The target is a cupin domain-containing protein from Bacillales.

Target sequence: MIDATDKIRMGCMHVDAGGIVGYHQASVSQLFAVVAGEGVVKGKEDKEYRIKAGYAAYWEAGEWHETRTEAGLTAIVIEGVALNIKMKEEE

Starting minibinder: MKKLKLDEKEFEFIAQATIDYRIREVLRILPEIKKENGDEEYDERYEAAIRVAEELKDKKRKGKGLDGLIKILKKASKLLKKVEKIFEKKKR

Predicted structure:
């Protein structure tokens, strides 16, 4: 169930080769679902995670985050105050 | 941070929801235009918003699979820029 009706924003982001989004603090929870390409994401920790088409990163409100890509990527971005996502967790 | 694996249907759902959000975004300006103009017969912004919204709805119905939905999302950005340009002209 998605509960934050008028505070949910949705879009499609294209990040060019060599692009960086962040490093900044999420004001609300964010789902970053990669539909094409690949990159590296990180959260509050210094640990970086590879991400590619078929995967998504989820950051909670208040969490610092960054996405970078060497070759470029396209992602669906969903942001909301109380984003409640009912999806399969990572395997 | 959590890393999630999404299947094709989950991506399709998210893509469709995002297209629906873009349609609402285009249409949210209609009450403001009507409030400004009252019962004026013509407003370029109103016509543009309606045309863009109808085009997106039609493309969404014709889109198949995830690849099709992503193409529509990319076109939605282009269409939204057309509406923004009309708004910029009106502000002058």
């Amino acid at each position: 169930m998605i509960d934050a009706t008028d505070k949910i924003r949705m879009g499609c982001m294209h990040v060019d080769a060599g692009g960086i989004v962040g490093y900044h603090q999420a004001s609300v929870s964010q789902l970053f679902a990669v539909v094409a390409g690949e990159g590296v994401v990180k959260g509050k920790e210094d640990k970086e995670y590879r991400i590619k088409a078929g995967y998504a990163a989820y950051w909670e409100a208040g969490e610092w985050h960054e996405t970078r890509t060497e070759a470029g990527l396209t992602a669906i971005v969903i942001e909301g105050v109380a984003l409640n996502i009912k999806m399969k967790e990572e395997e | 941070m959590k890393k999630l694996k999404l299947d094709e249907k989950e991506f399709e759902f998210i893509a469709q929801a995002t297209i629906d959000y873009r349609i609402r975004e285009v249409l949210r300006i209609l009450p403001e235009i009507k409030k400004e103009n009252g019962d004026e017969e013509y407003d370029e912004r109103y016509e543009a918003a309606i045309r863009v919204a109808e085009e997106l709805k039609d493309k969404k119905r014709k889109g198949k699979g995830l690849d099709g939905l992503i193409k529509i999302l990319k076109k939605a950005s282009k269409l939204l820029k057309k509406v923004e340009k009309i708004f910029e002209k009106k502000k002058r």

All structures and effects on binding described here come from computational prediction, not laboratory measurement.

Step 1 makes the substitutions K2->D/E10->G/L73->S in the binder. K2 pairs its backbone with target Y58, E10 hydrogen-bonds to the backbone of target K88, and L73 rests on target C12 and I76. With these in place, predicted binding is far weaker than for the starting design, which remains the incumbent. No reliable complex emerges. A lost hydrophobic contact or a helix loosened by glycine could be responsible.

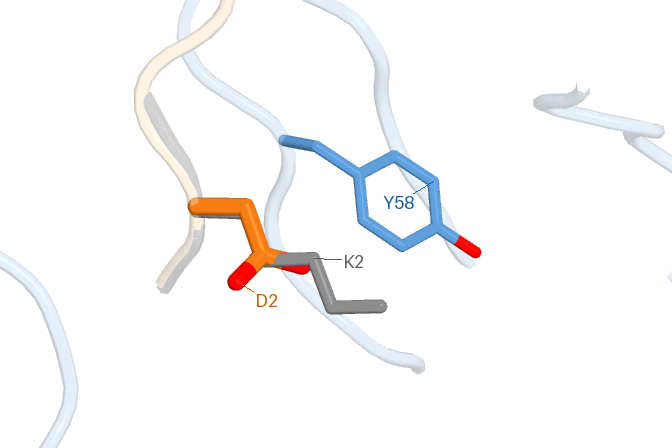
K2->D beside target Y58, with the old side chain gray, the new one orange and the target blue. Throughout, dashed lines are the polar contacts of just the one model drawn; the description keeps to bonds found in a majority of the models.

Step 2 is M1->I/K3->W/I70->F. Binder M1 lies against target V41, K42, Y49 and W59, K3 meets target R50 and Y55, and I70 covers target V35 and I76. Computed against the incumbent, the outcome is negative for binding. W3 reaches target V41, Y49, I51 and A57, but I1 keeps only W59 of its packing partners and F70 leaves I76. These losses may outweigh what the tryptophan adds.

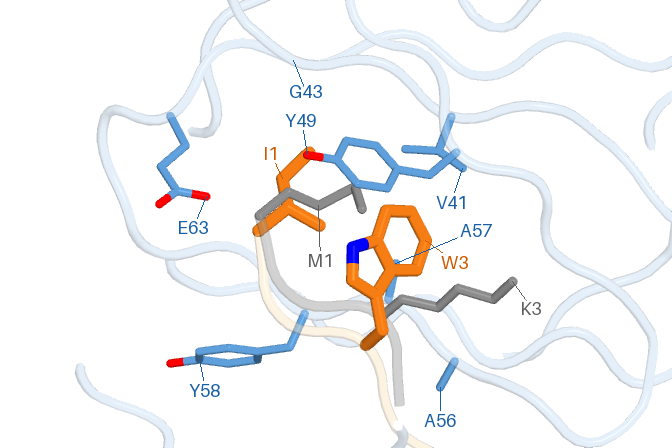
M1->I/K3->W near target V41, Y49, A57 and E63.

Step 3 is L4->H/F11->L/I14->N. L4 pairs with the backbone of target A56, F11 covers target A33 to V35 and G54, and I14 meets target I76, I78 and M87. Modelled binding deteriorates. H4 keeps the pairing and reaches M87, but L11 only grazes its patch and N14 retains just I78. Thinner cover of this hydrophobic surface is a likely cause.

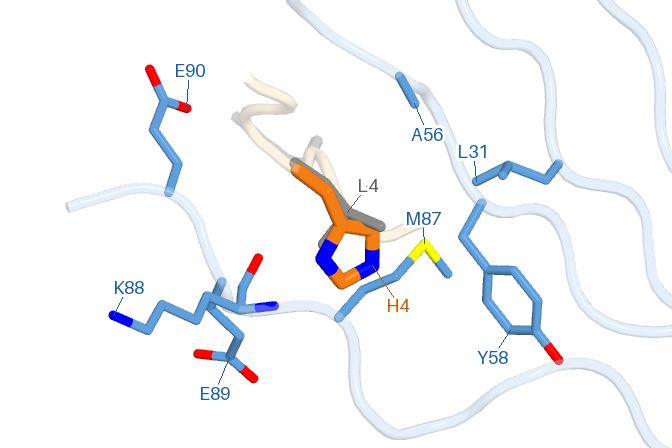
L4->H near target A56, Y58 and M87.

Step 4 is L6->D/E10->I/F11->H. L6 pairs with target G54 and touches target A56 and M87, E10 bonds to target K88, and F11 lies over target A33 to V35. If these are introduced, the predicted verdict is severe impairment. The binder cannot be placed with confidence, perhaps because aspartate brings a charge into a nonpolar site.

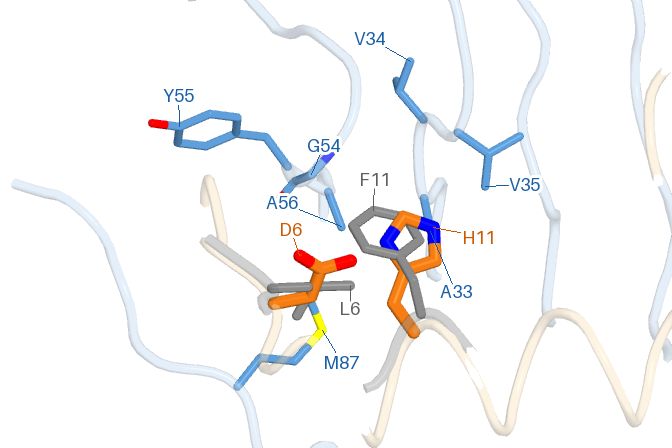
L6->D/F11->H near target A33, V35, G54 and M87.

Step 5 is K2->R/L4->Y/F11->Q. K2 and L4 hold target Y58 and A56 through backbone hydrogen bonds, while F11 covers target A33 to V35 and G54. In this event, affinity is expected to increase, and the variant becomes the incumbent. The binder shifts: R2 lies along target Y58 and E89, and Y4 fits among target Y58, I85, M87 and E89. Binder K3 and K5 now pair with the backbone of target E90 and K88, so the binder's strand is held on both edges. This probably compensates for Q11 keeping only G54.

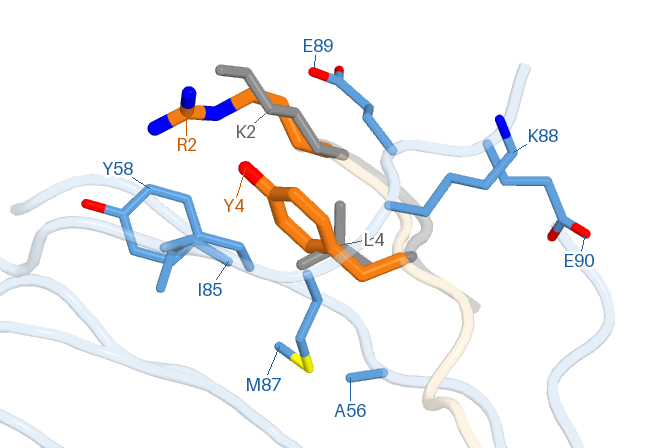
K2->R/L4->Y among target Y58, I85, M87 and E89.

Step 6 is R2->I/I14->N/R22->W. R2 touches target Y58 and E89, I14 now meets target M1, A33, V35 and I76, and R22 hydrogen-bonds to target H14. With these in place, predicted binding is weaker than for the incumbent. I2 keeps the same partners and W22 moves to target M10, G11 and C12, but N14 makes little contact. A small polar amide seems a poor match for that hydrophobic surface.

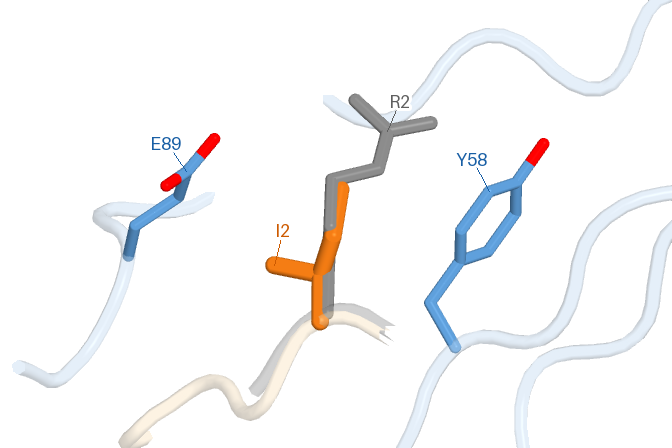
R2->I beside target Y58 and E89.

Step 7 is I14->L/Y21->F/R22->S. I14 touches target M1, A33, V35 and I76, Y21 hydrogen-bonds to the backbone of target M10, and R22 leans on target H14. The computed comparison is negative for binding. L14 keeps only M1 and I76, F21 stays packed without the hydrogen bond, and S22 bonds to H14 without lying against it. Several small losses may add up.

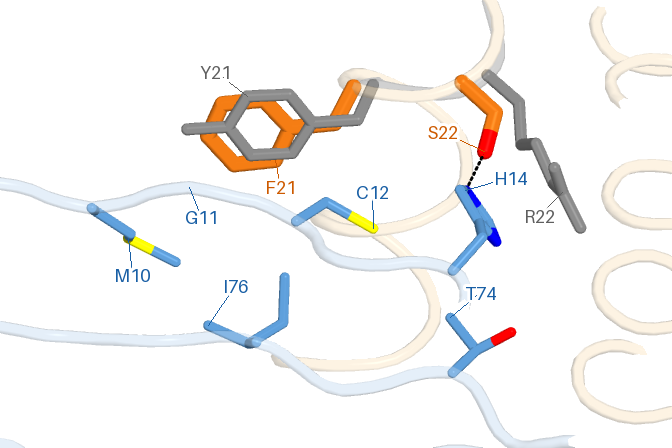
Y21->F/R22->S near target M10, C12 and H14.

Step 8 is Q16->I/R22->L/F87->Y. Binder Q16 and F87 have no lasting contact with the target, while R22 engages target H14. Modelled binding improves, and all three are carried forward. I16 and Y87 stay out of the interface, and L22 only brushes target M10 and G11. Elsewhere, binder Q11, I14 and T18 gain target V35, I78 and M10 respectively. The helix may sit better, but the new residues' own contacts do not explain the gain.

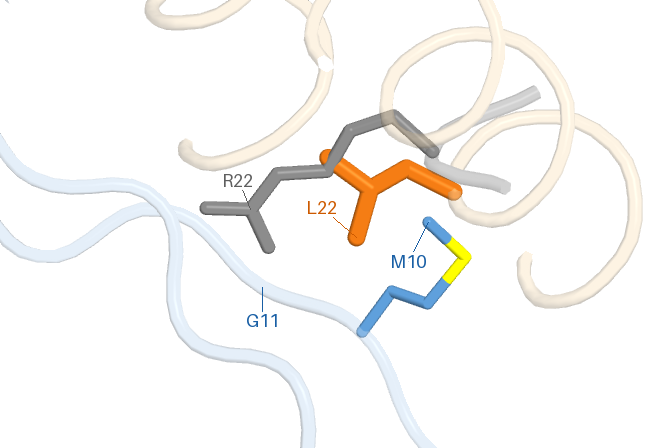
R22->L near target M10 and G11, with the old binder overlaid on the new pose.

Step 9 is Y4->W/L6->W/K74->H. Y4 sits among target Y58, I85, M87 and E89, L6 touches target M87, and K74 touches target T74. If these are introduced, the predicted verdict is marked impairment. Both tryptophans find extra partners, W6 reaching target L31, A33 and A56, and H74 moves to target H14. Yet binder R2, K3 and Q11 lose contacts, suggesting that the bulky rings displace their neighbours.

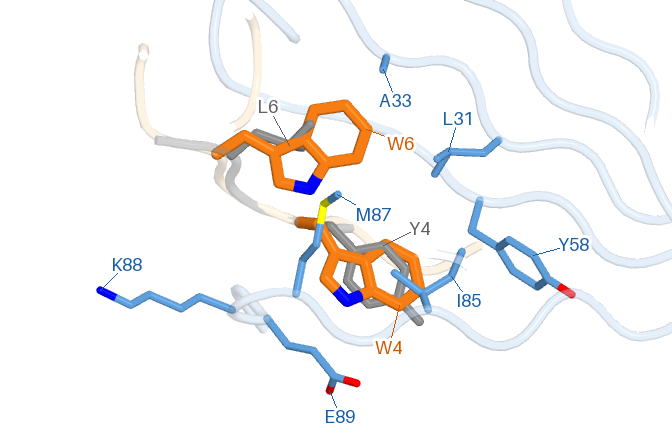
Y4->W/L6->W among target L31, A33, Y58 and M87.

Step 10 is Y4->L/L6->T/L73->W. Y4 and L6 share target M87, and L73 rests on target C12 and I76. In this event, affinity is expected to fall sharply. No dependable binding geometry is found. Smaller side chains may underfill the strand's sites, while tryptophan may crowd position 73.

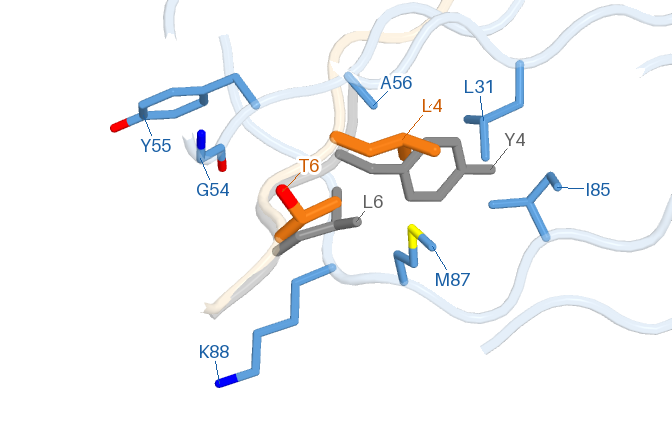
Y4->L/L6->T near target A56, I85 and M87.

Step 11 is Q11->N/T18->D/L73->A. Q11 touches target V35 and G54, T18 meets target M10, G11 and I76, and L73 covers target C12 and I76. With these in place, predicted binding is far weaker than for the incumbent. N11 scarcely reaches G54, D18 ends up at V35, and A73 loses steady contact. Shorter side chains and a new charge probably unseat the helices.

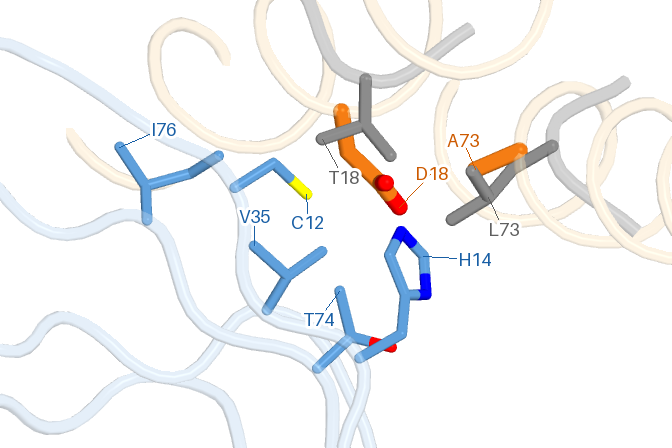
T18->D/L73->A near target C12, V35 and I76, with the old binder overlaid on the new pose.

Step 12 is L6->R/Q11->E/K74->R. L6 touches target M87, Q11 meets target V35 and G54, and K74 rests on target T74. Computed against the incumbent, the result is unfavorable for binding. R6 adds hydrogen bonds to the backbone of target V34 and Y55, E11 bonds to that of G54, and R74 moves to target H14. The new bonds may not repay the cost of stripping water from charged groups.

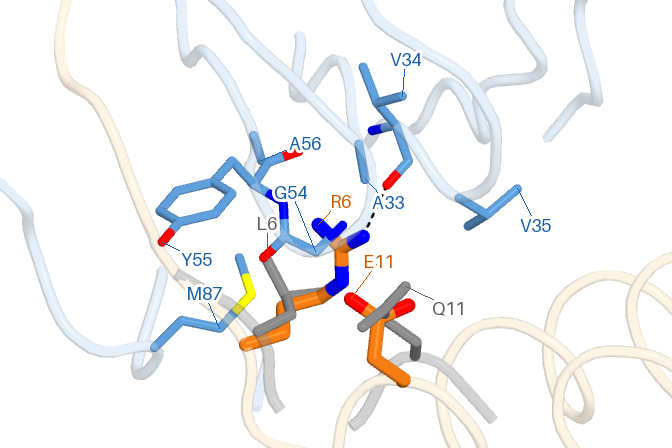
L6->R/Q11->E near target V34, G54 and Y55.

Step 13 is K3->F/I14->L/K90->A. K3 lies on target Y49 and bonds to the backbone of target E90 and E91, I14 touches target M1, I76 and I78, and binder K90 has no steady partner. Modelled binding improves, giving a new incumbent. F3 keeps the E90 pairing and settles among target V41, Y49 and A57. L14 retains the same partners and A90 has none. Burial of the ring is a plausible reason, though it is not tested alone.

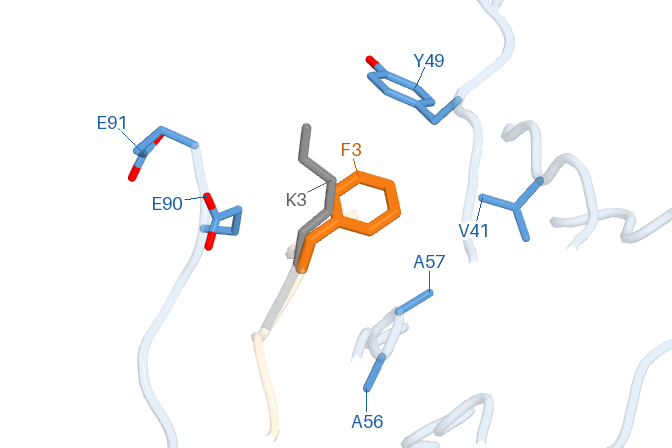
K3->F among target V41, Y49 and A57.

Step 14 is R2->M/I70->Q/L73->A. R2 lies on target Y58 and now forms a salt bridge with target E60, I70 touches target V35, and L73 covers target C12 and I76. If these are introduced, the predicted verdict is severe impairment. M2 keeps Y58 but cannot form the salt bridge, and Q70 and A73 only skim the surface. Lost charge pairing and lost hydrophobic contact may both contribute.

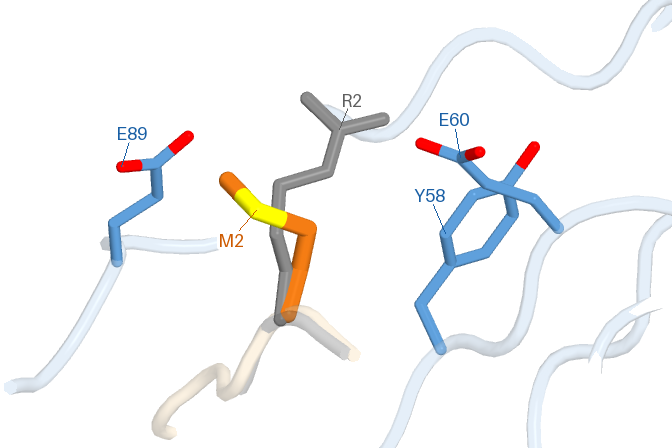
R2->M near target Y58, E60 and E89.

Step 15 is F3->D/E10->Y/K74->E. F3 sits among target V41, Y49 and A57, E10 touches target M1, and K74 meets target H14 and T74. In this event, affinity is expected to decrease. Y10 finds target M87, but D3 and E74 make only glancing contact, and binder K5 loses its pairing with target K88. Aspartate probably suits neither the nonpolar site nor nearby target E90.

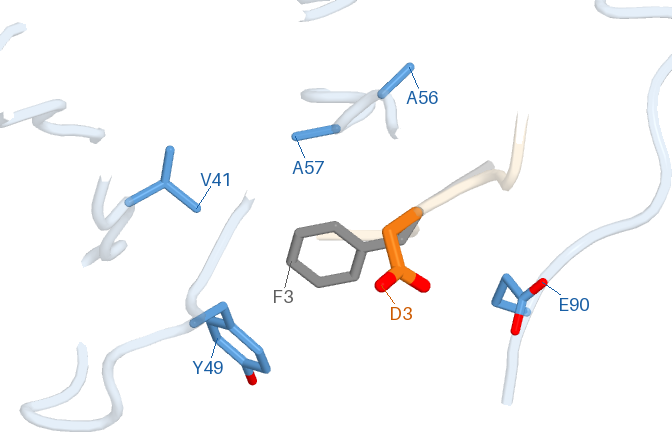
F3->D near target V41, Y49, A57 and E90.

Step 16 is Y21->F/L22->M/I70->R. Y21 rests on target R9 and M10, L22 brushes target M10 and G11, and I70 touches target V35. With these in place, predicted binding is weaker than for the incumbent. F21 keeps its partners, M22 reaches target G11 and C12, and R70 bonds to the V35 backbone, while binder K74 leaves target T74. The contacts do not clearly explain the decline.

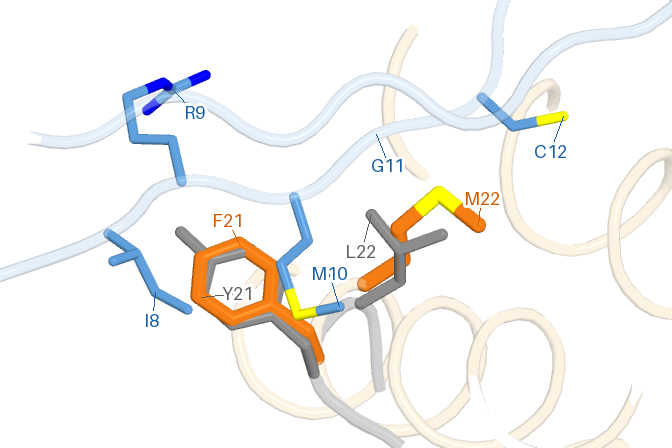
Y21->F/L22->M near target R9, M10, G11 and C12.

The best design is that of step 13, predicted to bind far better than the start. It carries K2->R/K3->F/L4->Y/F11->Q/I14->L/Q16->I/R22->L/F87->Y/K90->A.

Final sequence: MRFYKLDEKEQEFLAIATIDYLIREVLRILPEIKKENGDEEYDERYEAAIRVAEELKDKKRKGKGLDGLIKILKKASKLLKKVEKIYEKAKR

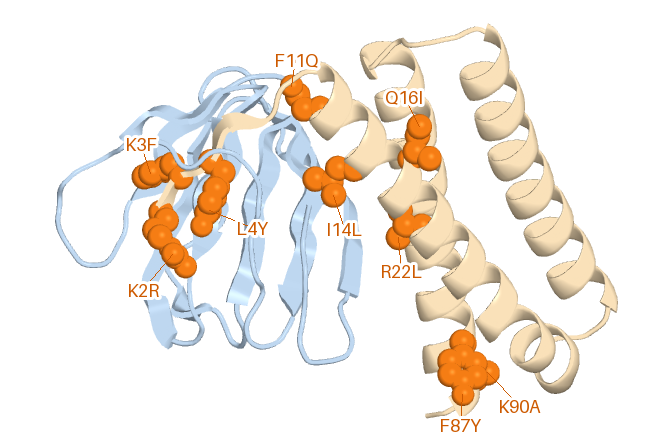
The final complex, with the target pale blue, the binder pale orange and side chains that differ from the start as orange spheres.

For this target, the predictions favor a binder whose residues 2 to 6 form a strand paired with target G54, A56 and Y58 on one edge and K88 and E90 on the other. The preferred side chains are methionine at 1, arginine at 2 near target E60, phenylalanine at 3 against target V41 and Y49, tyrosine at 4 by target Y58 and M87, and leucine at 6.

On the helices, they favor medium-sized aliphatic residues at 14, 70 and 73 over target C12, V35, I76 and I78, supported by binder Q11, T18, Y21 and K74. Every step that replaces L73 brings a large predicted loss. The predictions also disfavor acidic residues at 3 and 18, charge or great bulk at 6, asparagine at 14 and polar residues at 70. Because the substitutions come in groups, each single-position preference remains an inference.